User: What chemical problem does this site pose for a binder?

Reply: The target, a DUF2695 domain-containing protein from Planctomycetota, presents helices and loops where nonpolar side chains lie among acidic and basic ones. A binder has to cover the greasy patches while accommodating the charges beside them. All structures and binding effects here are computed predictions, not measurements.

User: The binder is a nanobody, numbered sequentially along its chain.

The target is: MSDPKADARAKLGLSADQFKSLRAFLDGSSFKIKPVCDHSHTRTEEWAGRMGLDMEALVDVLKSMGGACDCKVLAQVTPDKFGW

The starting nanobody is: QVQLVESGGGSVQAGGSLRLSCAASGSISGIDMMGWFRQAPGKEREGVAALTTRSGTTYYANSVKGRFTVSLDNAKNTVYLQMNSLKPEDTALYYCAAREFYISPDGSFSEKNYWGQGTQVTVSA

This is the structural model for those sequences.
Amino acid sequence: MSDPKADARAKLGLSADQFKSLRAFLDGSSFKIKPVCDHSHTRTEEWAGRMGLDMEALVDVLKSMGGACDCKVLAQVTPDKFGW
Amino acid sequence: QVQLVESGGGSVQAGGSLRLSCAASGSISGIDMMGWFRQAPGKEREGVAALTTRSGTTYYANSVKGRFTVSLDNAKNTVYLQMNSLKPEDTALYYCAAREFYISPDGSFSEKNYWGQGTQVTVSA
Repeated sequence: MSDPKADARAKLGLSADQFKSLRAFLDGSSFKIKPVCDHSHTRTEEWAGRMGLDMEALVDVLKSMGGACDCKVLAQVTPDKFGW
Repeated sequence: QVQLVESGGGSVQAGGSLRLSCAASGSISGIDMMGWFRQAPGKEREGVAALTTRSGTTYYANSVKGRFTVSLDNAKNTVYLQMNSLKPEDTALYYCAAREFYISPDGSFSEKNYWGQGTQVTVSA
């Protein structure tokens, strides 16, 4: 018996607080400018490195959830998918 | 404590160019984004352009895309705004801004913004 949100949390491998910090890191709202998509995970990888996490593993998981790039991570990999 | 000092403002005719500079000093190790805001009389302050200091990802407001270029000289900790094809509606007080962002492995984080005092750009028809 599976809970889709619990399965998503297990796959993501981040705590709720870690996930919130990733979103805050990616979010350009402090400059009130919508991100220009560069079709990369450059910012996510920078965050992962500062957190001491496996960058490739994280990016692969995020891609599987619709996070094809940094802007898609922010737009598509949302807290509601995890019950947060 | 972070200090931001802008320069390069002035008056120019429409179609002209200006280059703004903003030098950052102080405790700058936590700065992860720098950029520019502007505020015209009677309007709210708006973001213009920004970049990430480590990765160099750039951000532009739609109204300035293709005309303005933001860049960083890491050796001088100085961010620039090259403004080309200026229009009267670009007239505003331009502010340098920096974001300090700290994260820890447990996911706790903090952010703080720093502002310069602004430099005036006036574009006449």

Each variant is compared with the template, the best design so far. What does D32→N in CDR1 do?

Reply: It ranks lower, so the template stays. Binder D32 forms a salt bridge with target R43, whereas asparagine only grazes F25 and R43. Binder F101 also loses its backbone hydrogen bond to target R50. The two side chains are similar in size, so the missing charge is the likely cause.

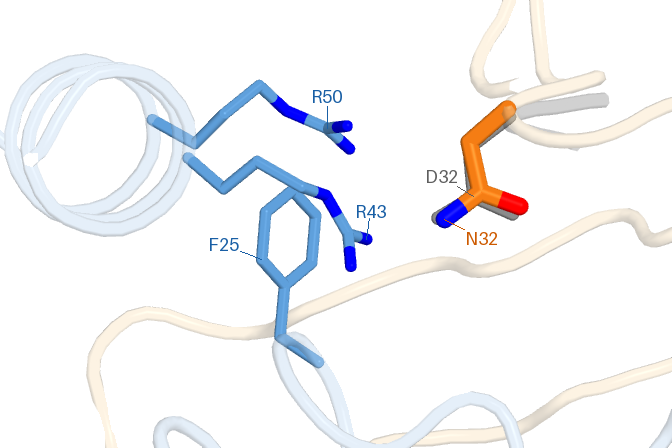
D32→N near target F25, R43 and R50, with the old side chain gray, the new one orange and target residues blue. Here and below, any dashes link polar atoms that lie close in one sampled model; only those that persist from model to model count as bonds in the text.

User: What about I103→V in CDR3?

Reply: Predicted binding is stronger, and this variant becomes the template. Isoleucine lies against target W47, R50 and M51; valine, one carbon smaller, keeps R50 and M51 but leaves W47. It may fit more comfortably, though the contacts alone do not explain the gain.

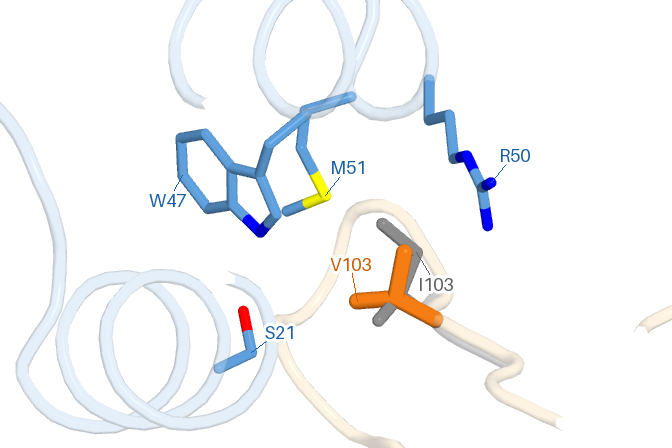
I103→V with target S21, W47, R50 and M51.

User: And Y102→R, next door?

Reply: It ranks higher and joins V103 in the template. Neither tyrosine nor arginine makes a lasting contact with the target here, so any effect is presumably indirect, perhaps through the shape of the loop.

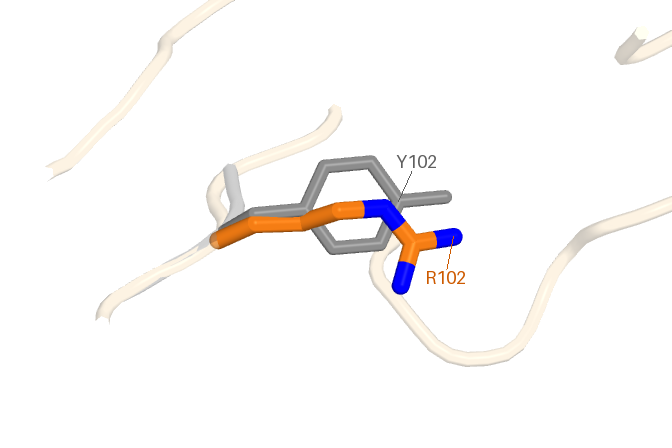
Y102→R, with no target residue close enough to draw.

User: How does D32→G fare?

Reply: It ranks far lower. Glycine has no side chain to pair with target R43, and the nanobody no longer has a reliably predicted placement. Extra flexibility in CDR1 may compound the loss of charge.

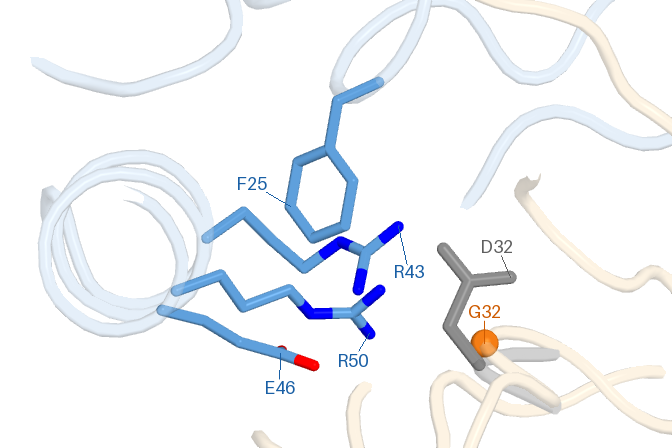
D32→G, laid onto the earlier design's pose, with target F25, R43, E46 and R50.

User: What happens with G107→F in CDR3?

Reply: The modelled interaction gets much weaker. Glycine sits lightly beside target D17, Q18, S21 and M51. Phenylalanine presses against Q18 and M51, and binder N113 gains contact with target S30, but the hydrogen bonds from binder P105 to target Q18 and binder R99 to target D27 disappear. The ring probably displaces the loop.

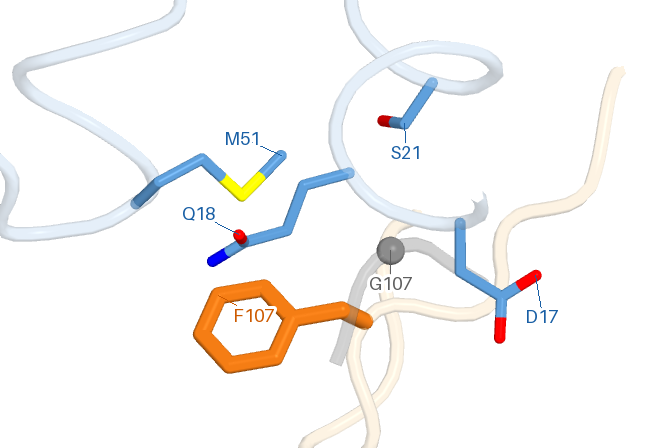
G107→F with target D17, Q18, S21 and M51.

User: Suppose G35→E in CDR1 comes together with F101→Y in CDR3.

Reply: The pair is far inferior by the score, and no dependable pose emerges. In the template, G35 brushes target F31, while F101 rests on target A24 and F25 and hydrogen-bonds to R50 through its backbone. A new carboxylate or hydroxyl could be unwelcome beside nonpolar surface, but neither mutation can be singled out.

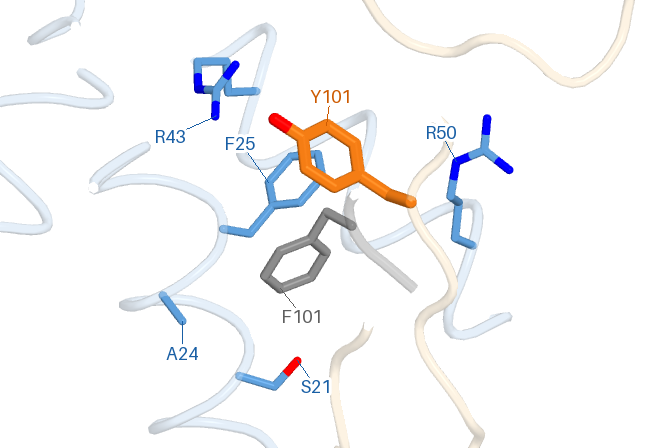
F101→Y with target S21, A24, F25, R43 and R50.

User: What about A98→E with N113→K, both in CDR3?

Reply: The ranking is about the same, so neither is kept. Position 98 only skims target F31 with either side chain. Lysine 113 turns a faint touch on target S30 and F31 into packing, plus a hydrogen bond to the S30 backbone. These contacts bring the pair no net advantage.

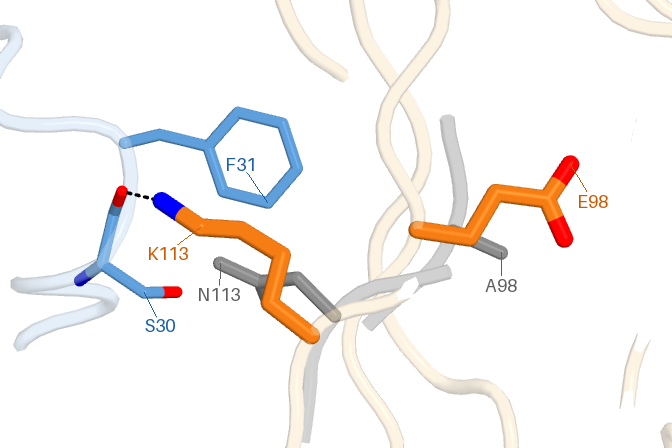
N113→K and A98→E with target S30 and F31.

User: How does F101→L do?

Reply: Predicted binding is much weaker. Leucine still meets target F25, but loses A24 and the backbone hydrogen bond to R50; a new contact between binder M33 and target G28 does not compensate. Being hydrophobic seems insufficient here, perhaps because a flat ring covers more of the helix.

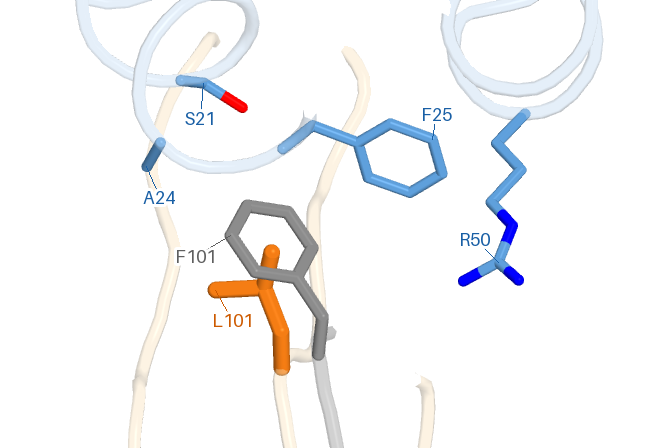
F101→L with target S21, A24, F25 and R50.

User: And F109→L, further along CDR3?

Reply: This is expected to hurt. Phenylalanine spans target K20, S21 and A24, roughly a turn of helix, whereas leucine reaches only S21. Binder Y59 also slips off target K34. The broader ring appears to suit this surface better.

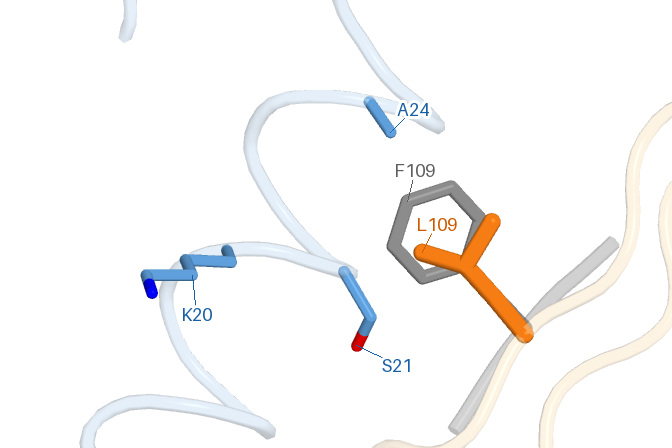
F109→L with target K20, S21 and A24.

User: What does D32→N do now that the template carries V103 and R102?

Reply: It again ranks lower. The salt bridge to target R43 gives way to glancing contacts with F25, R43 and R50. The CDR3 mutations apparently leave the preference for an acid intact.

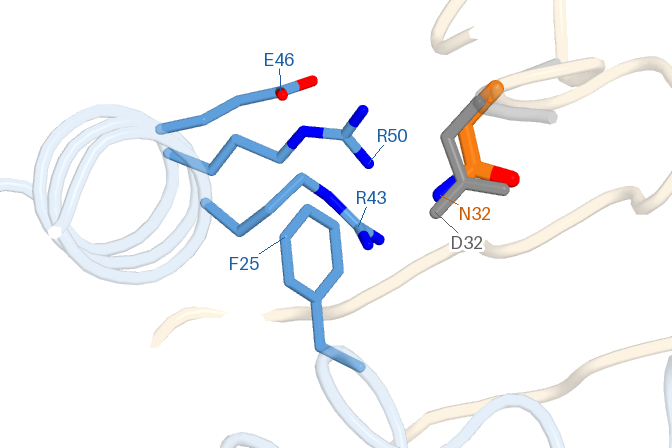
D32→N with target F25, R43, E46 and R50.

User: What is predicted for F101→A?

Reply: A much weaker interaction. Alanine keeps target F25 and the backbone hydrogen bond to R50, but loses A24. Binder F109 shifts from target K20 toward F25, binder V103 meets target W47, and binder R99 loses its hydrogen bond to target A24. The neighbours seem to rearrange around the gap without replacing the ring.

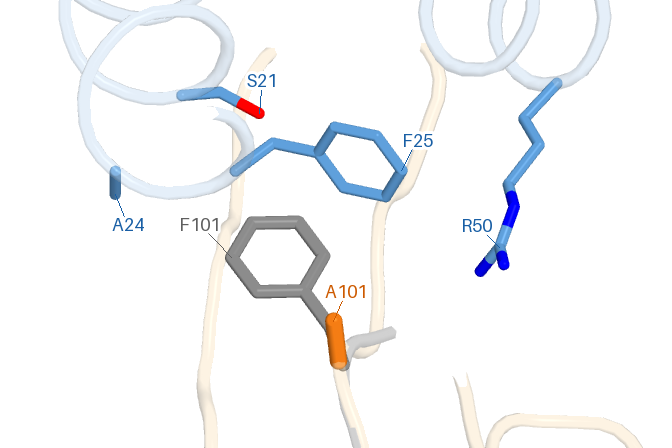
F101→A with target S21, A24, F25 and R50.

User: And D32→N combined with A97→T in CDR3?

Reply: This variant is inferior by the score. Threonine lies against target F31 just as alanine does, while asparagine again gives up the R43 salt bridge. Since D32→N ranks lower by itself, it could account for the result; threonine offers no evident rescue.

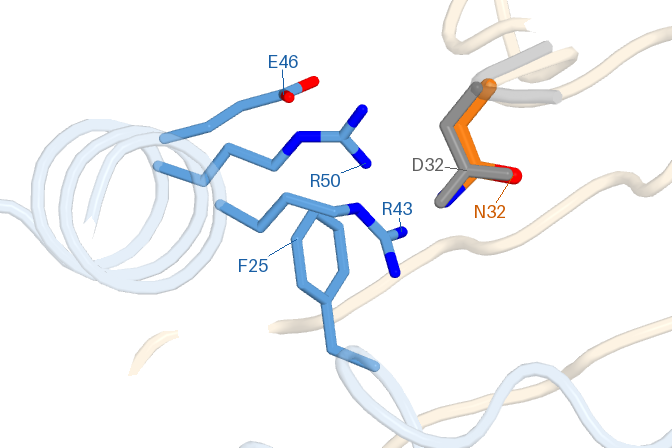
D32→N with target F25, R43, E46 and R50.

User: How about D32→S?

Reply: The modelled interaction gets weaker. Serine makes only a faint contact with target R50 in place of the R43 salt bridge, and binder Y59 loses target I33 and K34. As with asparagine, a neutral polar group seems a poor substitute for a carboxylate.

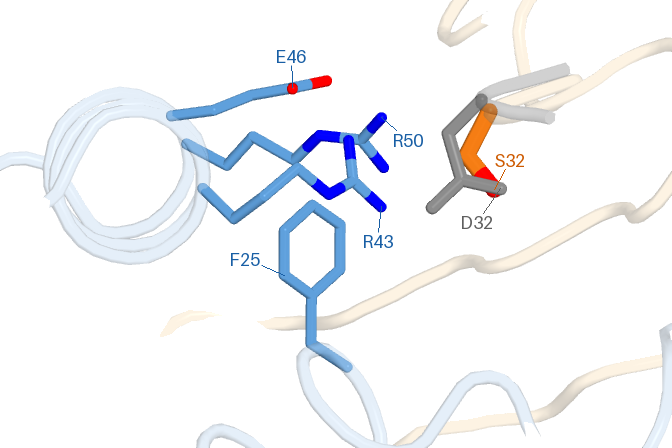
D32→S with target F25, R43, E46 and R50.

User: What does F101→P do?

Reply: It is expected to hurt considerably. Proline retains target F25 and the backbone bond to R50, but not A24. Binder R54 gains a salt bridge with target E46, and binder T57 a hydrogen bond to target D38, yet these do not offset the change. As with alanine, keeping the R50 bond is not enough.

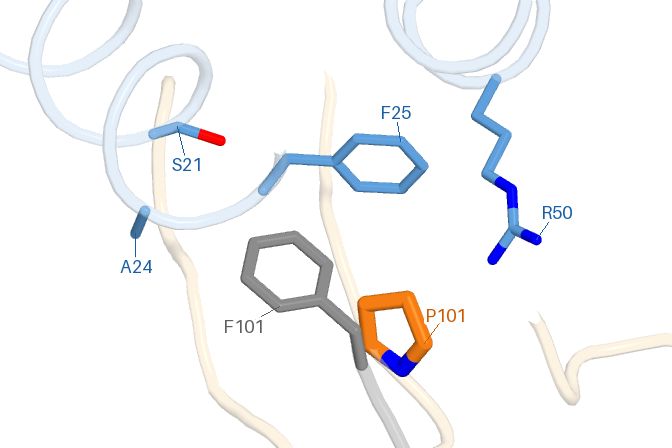
F101→P with target S21, A24, F25 and R50.

User: What about Y59→F in CDR2?

Reply: Predicted binding is essentially unchanged, and tyrosine stays. It lies along target I33, K34 and P35; phenylalanine keeps I33 and P35. This suggests that the hydroxyl and the K34 contact contribute little.

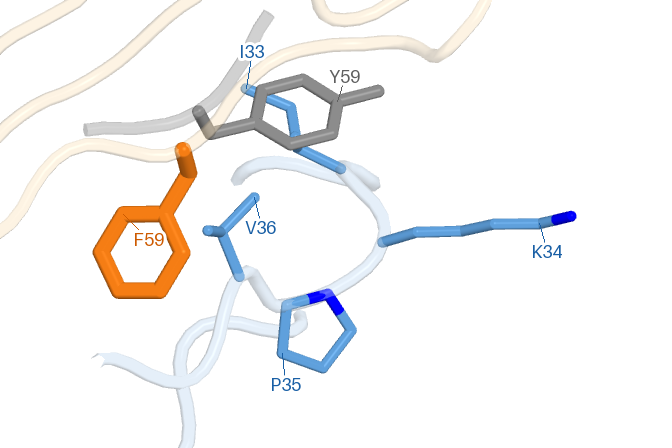
Y59→F with target I33, K34, P35 and V36.

User: How does F109→S compare?

Reply: It ranks lower. Serine hardly reaches target S21 and leaves K20 and A24, while binder R99 stops packing against target F31. Together with leucine, this points to the value of a large side chain across that helix.

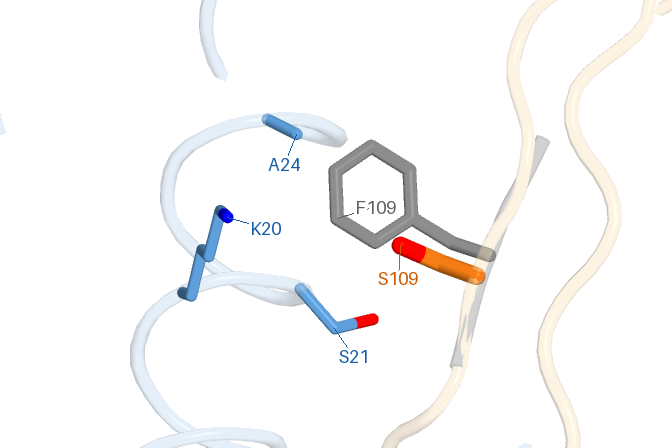
F109→S with target K20, S21 and A24.

User: And F101→V?

Reply: Predicted binding is weaker. Valine holds target F25 but loses A24 and the R50 hydrogen bond, and binder F109 moves from target K20 toward F25. The penalty is milder than with leucine, alanine or proline, for reasons the contacts do not reveal. All of these lose A24, consistent with the ring's reach mattering.

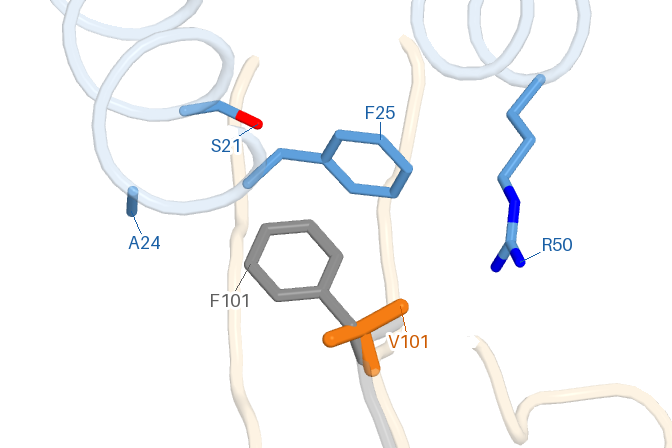
F101→V with target S21, A24, F25 and R50.

User: What if F101→V and F109→S are combined?

Reply: The variant ranks far lower, with no trustworthy pose. In the template, these rings together cover target K20, S21, A24 and F25. Each mutation is unfavorable alone, and removing both plausibly leaves CDR3 too little hold on that helix.

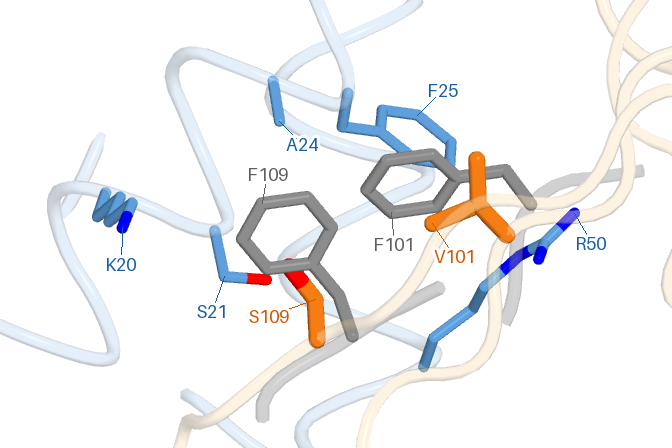
F101→V and F109→S with target K20, S21, A24, F25 and R50.

User: What about T57→I in CDR2 with E100→D in CDR3?

Reply: The pair is superior by the score and becomes the template. Threonine just brushes target V36 and D38, whereas isoleucine settles against V36, D38, T42 and R43. Binder M33 also gains target I33, and binder F37 meets target K32. Position 100 has no stable target contact with either acid. The added nonpolar packing is a plausible explanation, but neither mutation is tested alone.

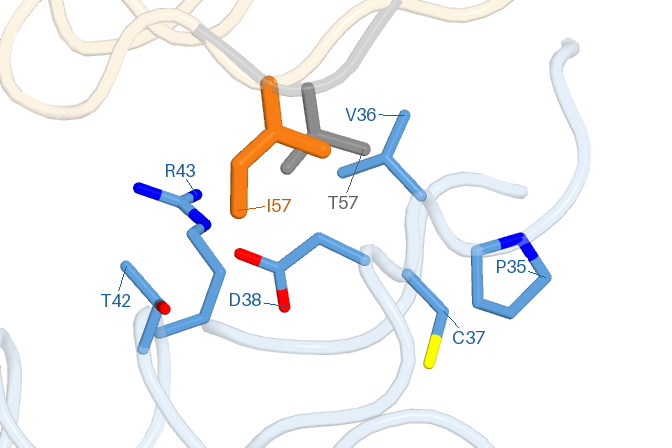
T57→I with target P35, V36, C37, D38, T42 and R43.

User: Which design comes out best overall?

Reply: The one carrying T57→I, E100→D, Y102→R and I103→V. It ranks far higher than the start, and its interface is predicted with confidence.

Its sequence is: QVQLVESGGGSVQAGGSLRLSCAASGSISGIDMMGWFRQAPGKEREGVAALTTRSGITYYANSVKGRFTVSLDNAKNTVYLQMNSLKPEDTALYYCAARDFRVSPDGSFSEKNYWGQGTQVTVSA

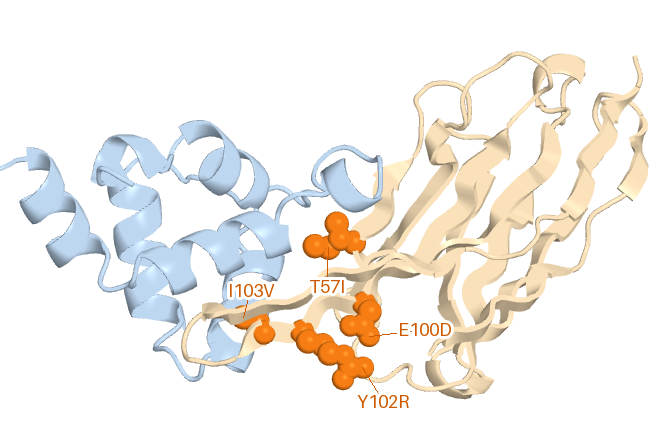
The whole final complex, with the target pale blue, the binder pale orange and side chains that differ from the start as orange spheres.

User: So what does this target want from a binder?

Reply: The predictions favor an acid at binder position 32 to pair with target R43, and phenylalanines at 101 and 109 to cover the target helix from K20 to F25. They prefer valine to isoleucine at 103, against target R50 and M51, and arginine to tyrosine at 102, without a direct contact. Isoleucine at 57, beside target V36 and T42, is favored in combination with aspartate at 100. Either tyrosine or phenylalanine serves at 59.

Binder M33, F37, A97 and R99 surround target F31, and R99 also hydrogen-bonds to the target backbone, though none of these is changed alone. The predictions argue against neutralizing D32, shrinking either ring at 101 or 109, putting a bulky side chain in place of G107, or pairing G35→E with F101→Y.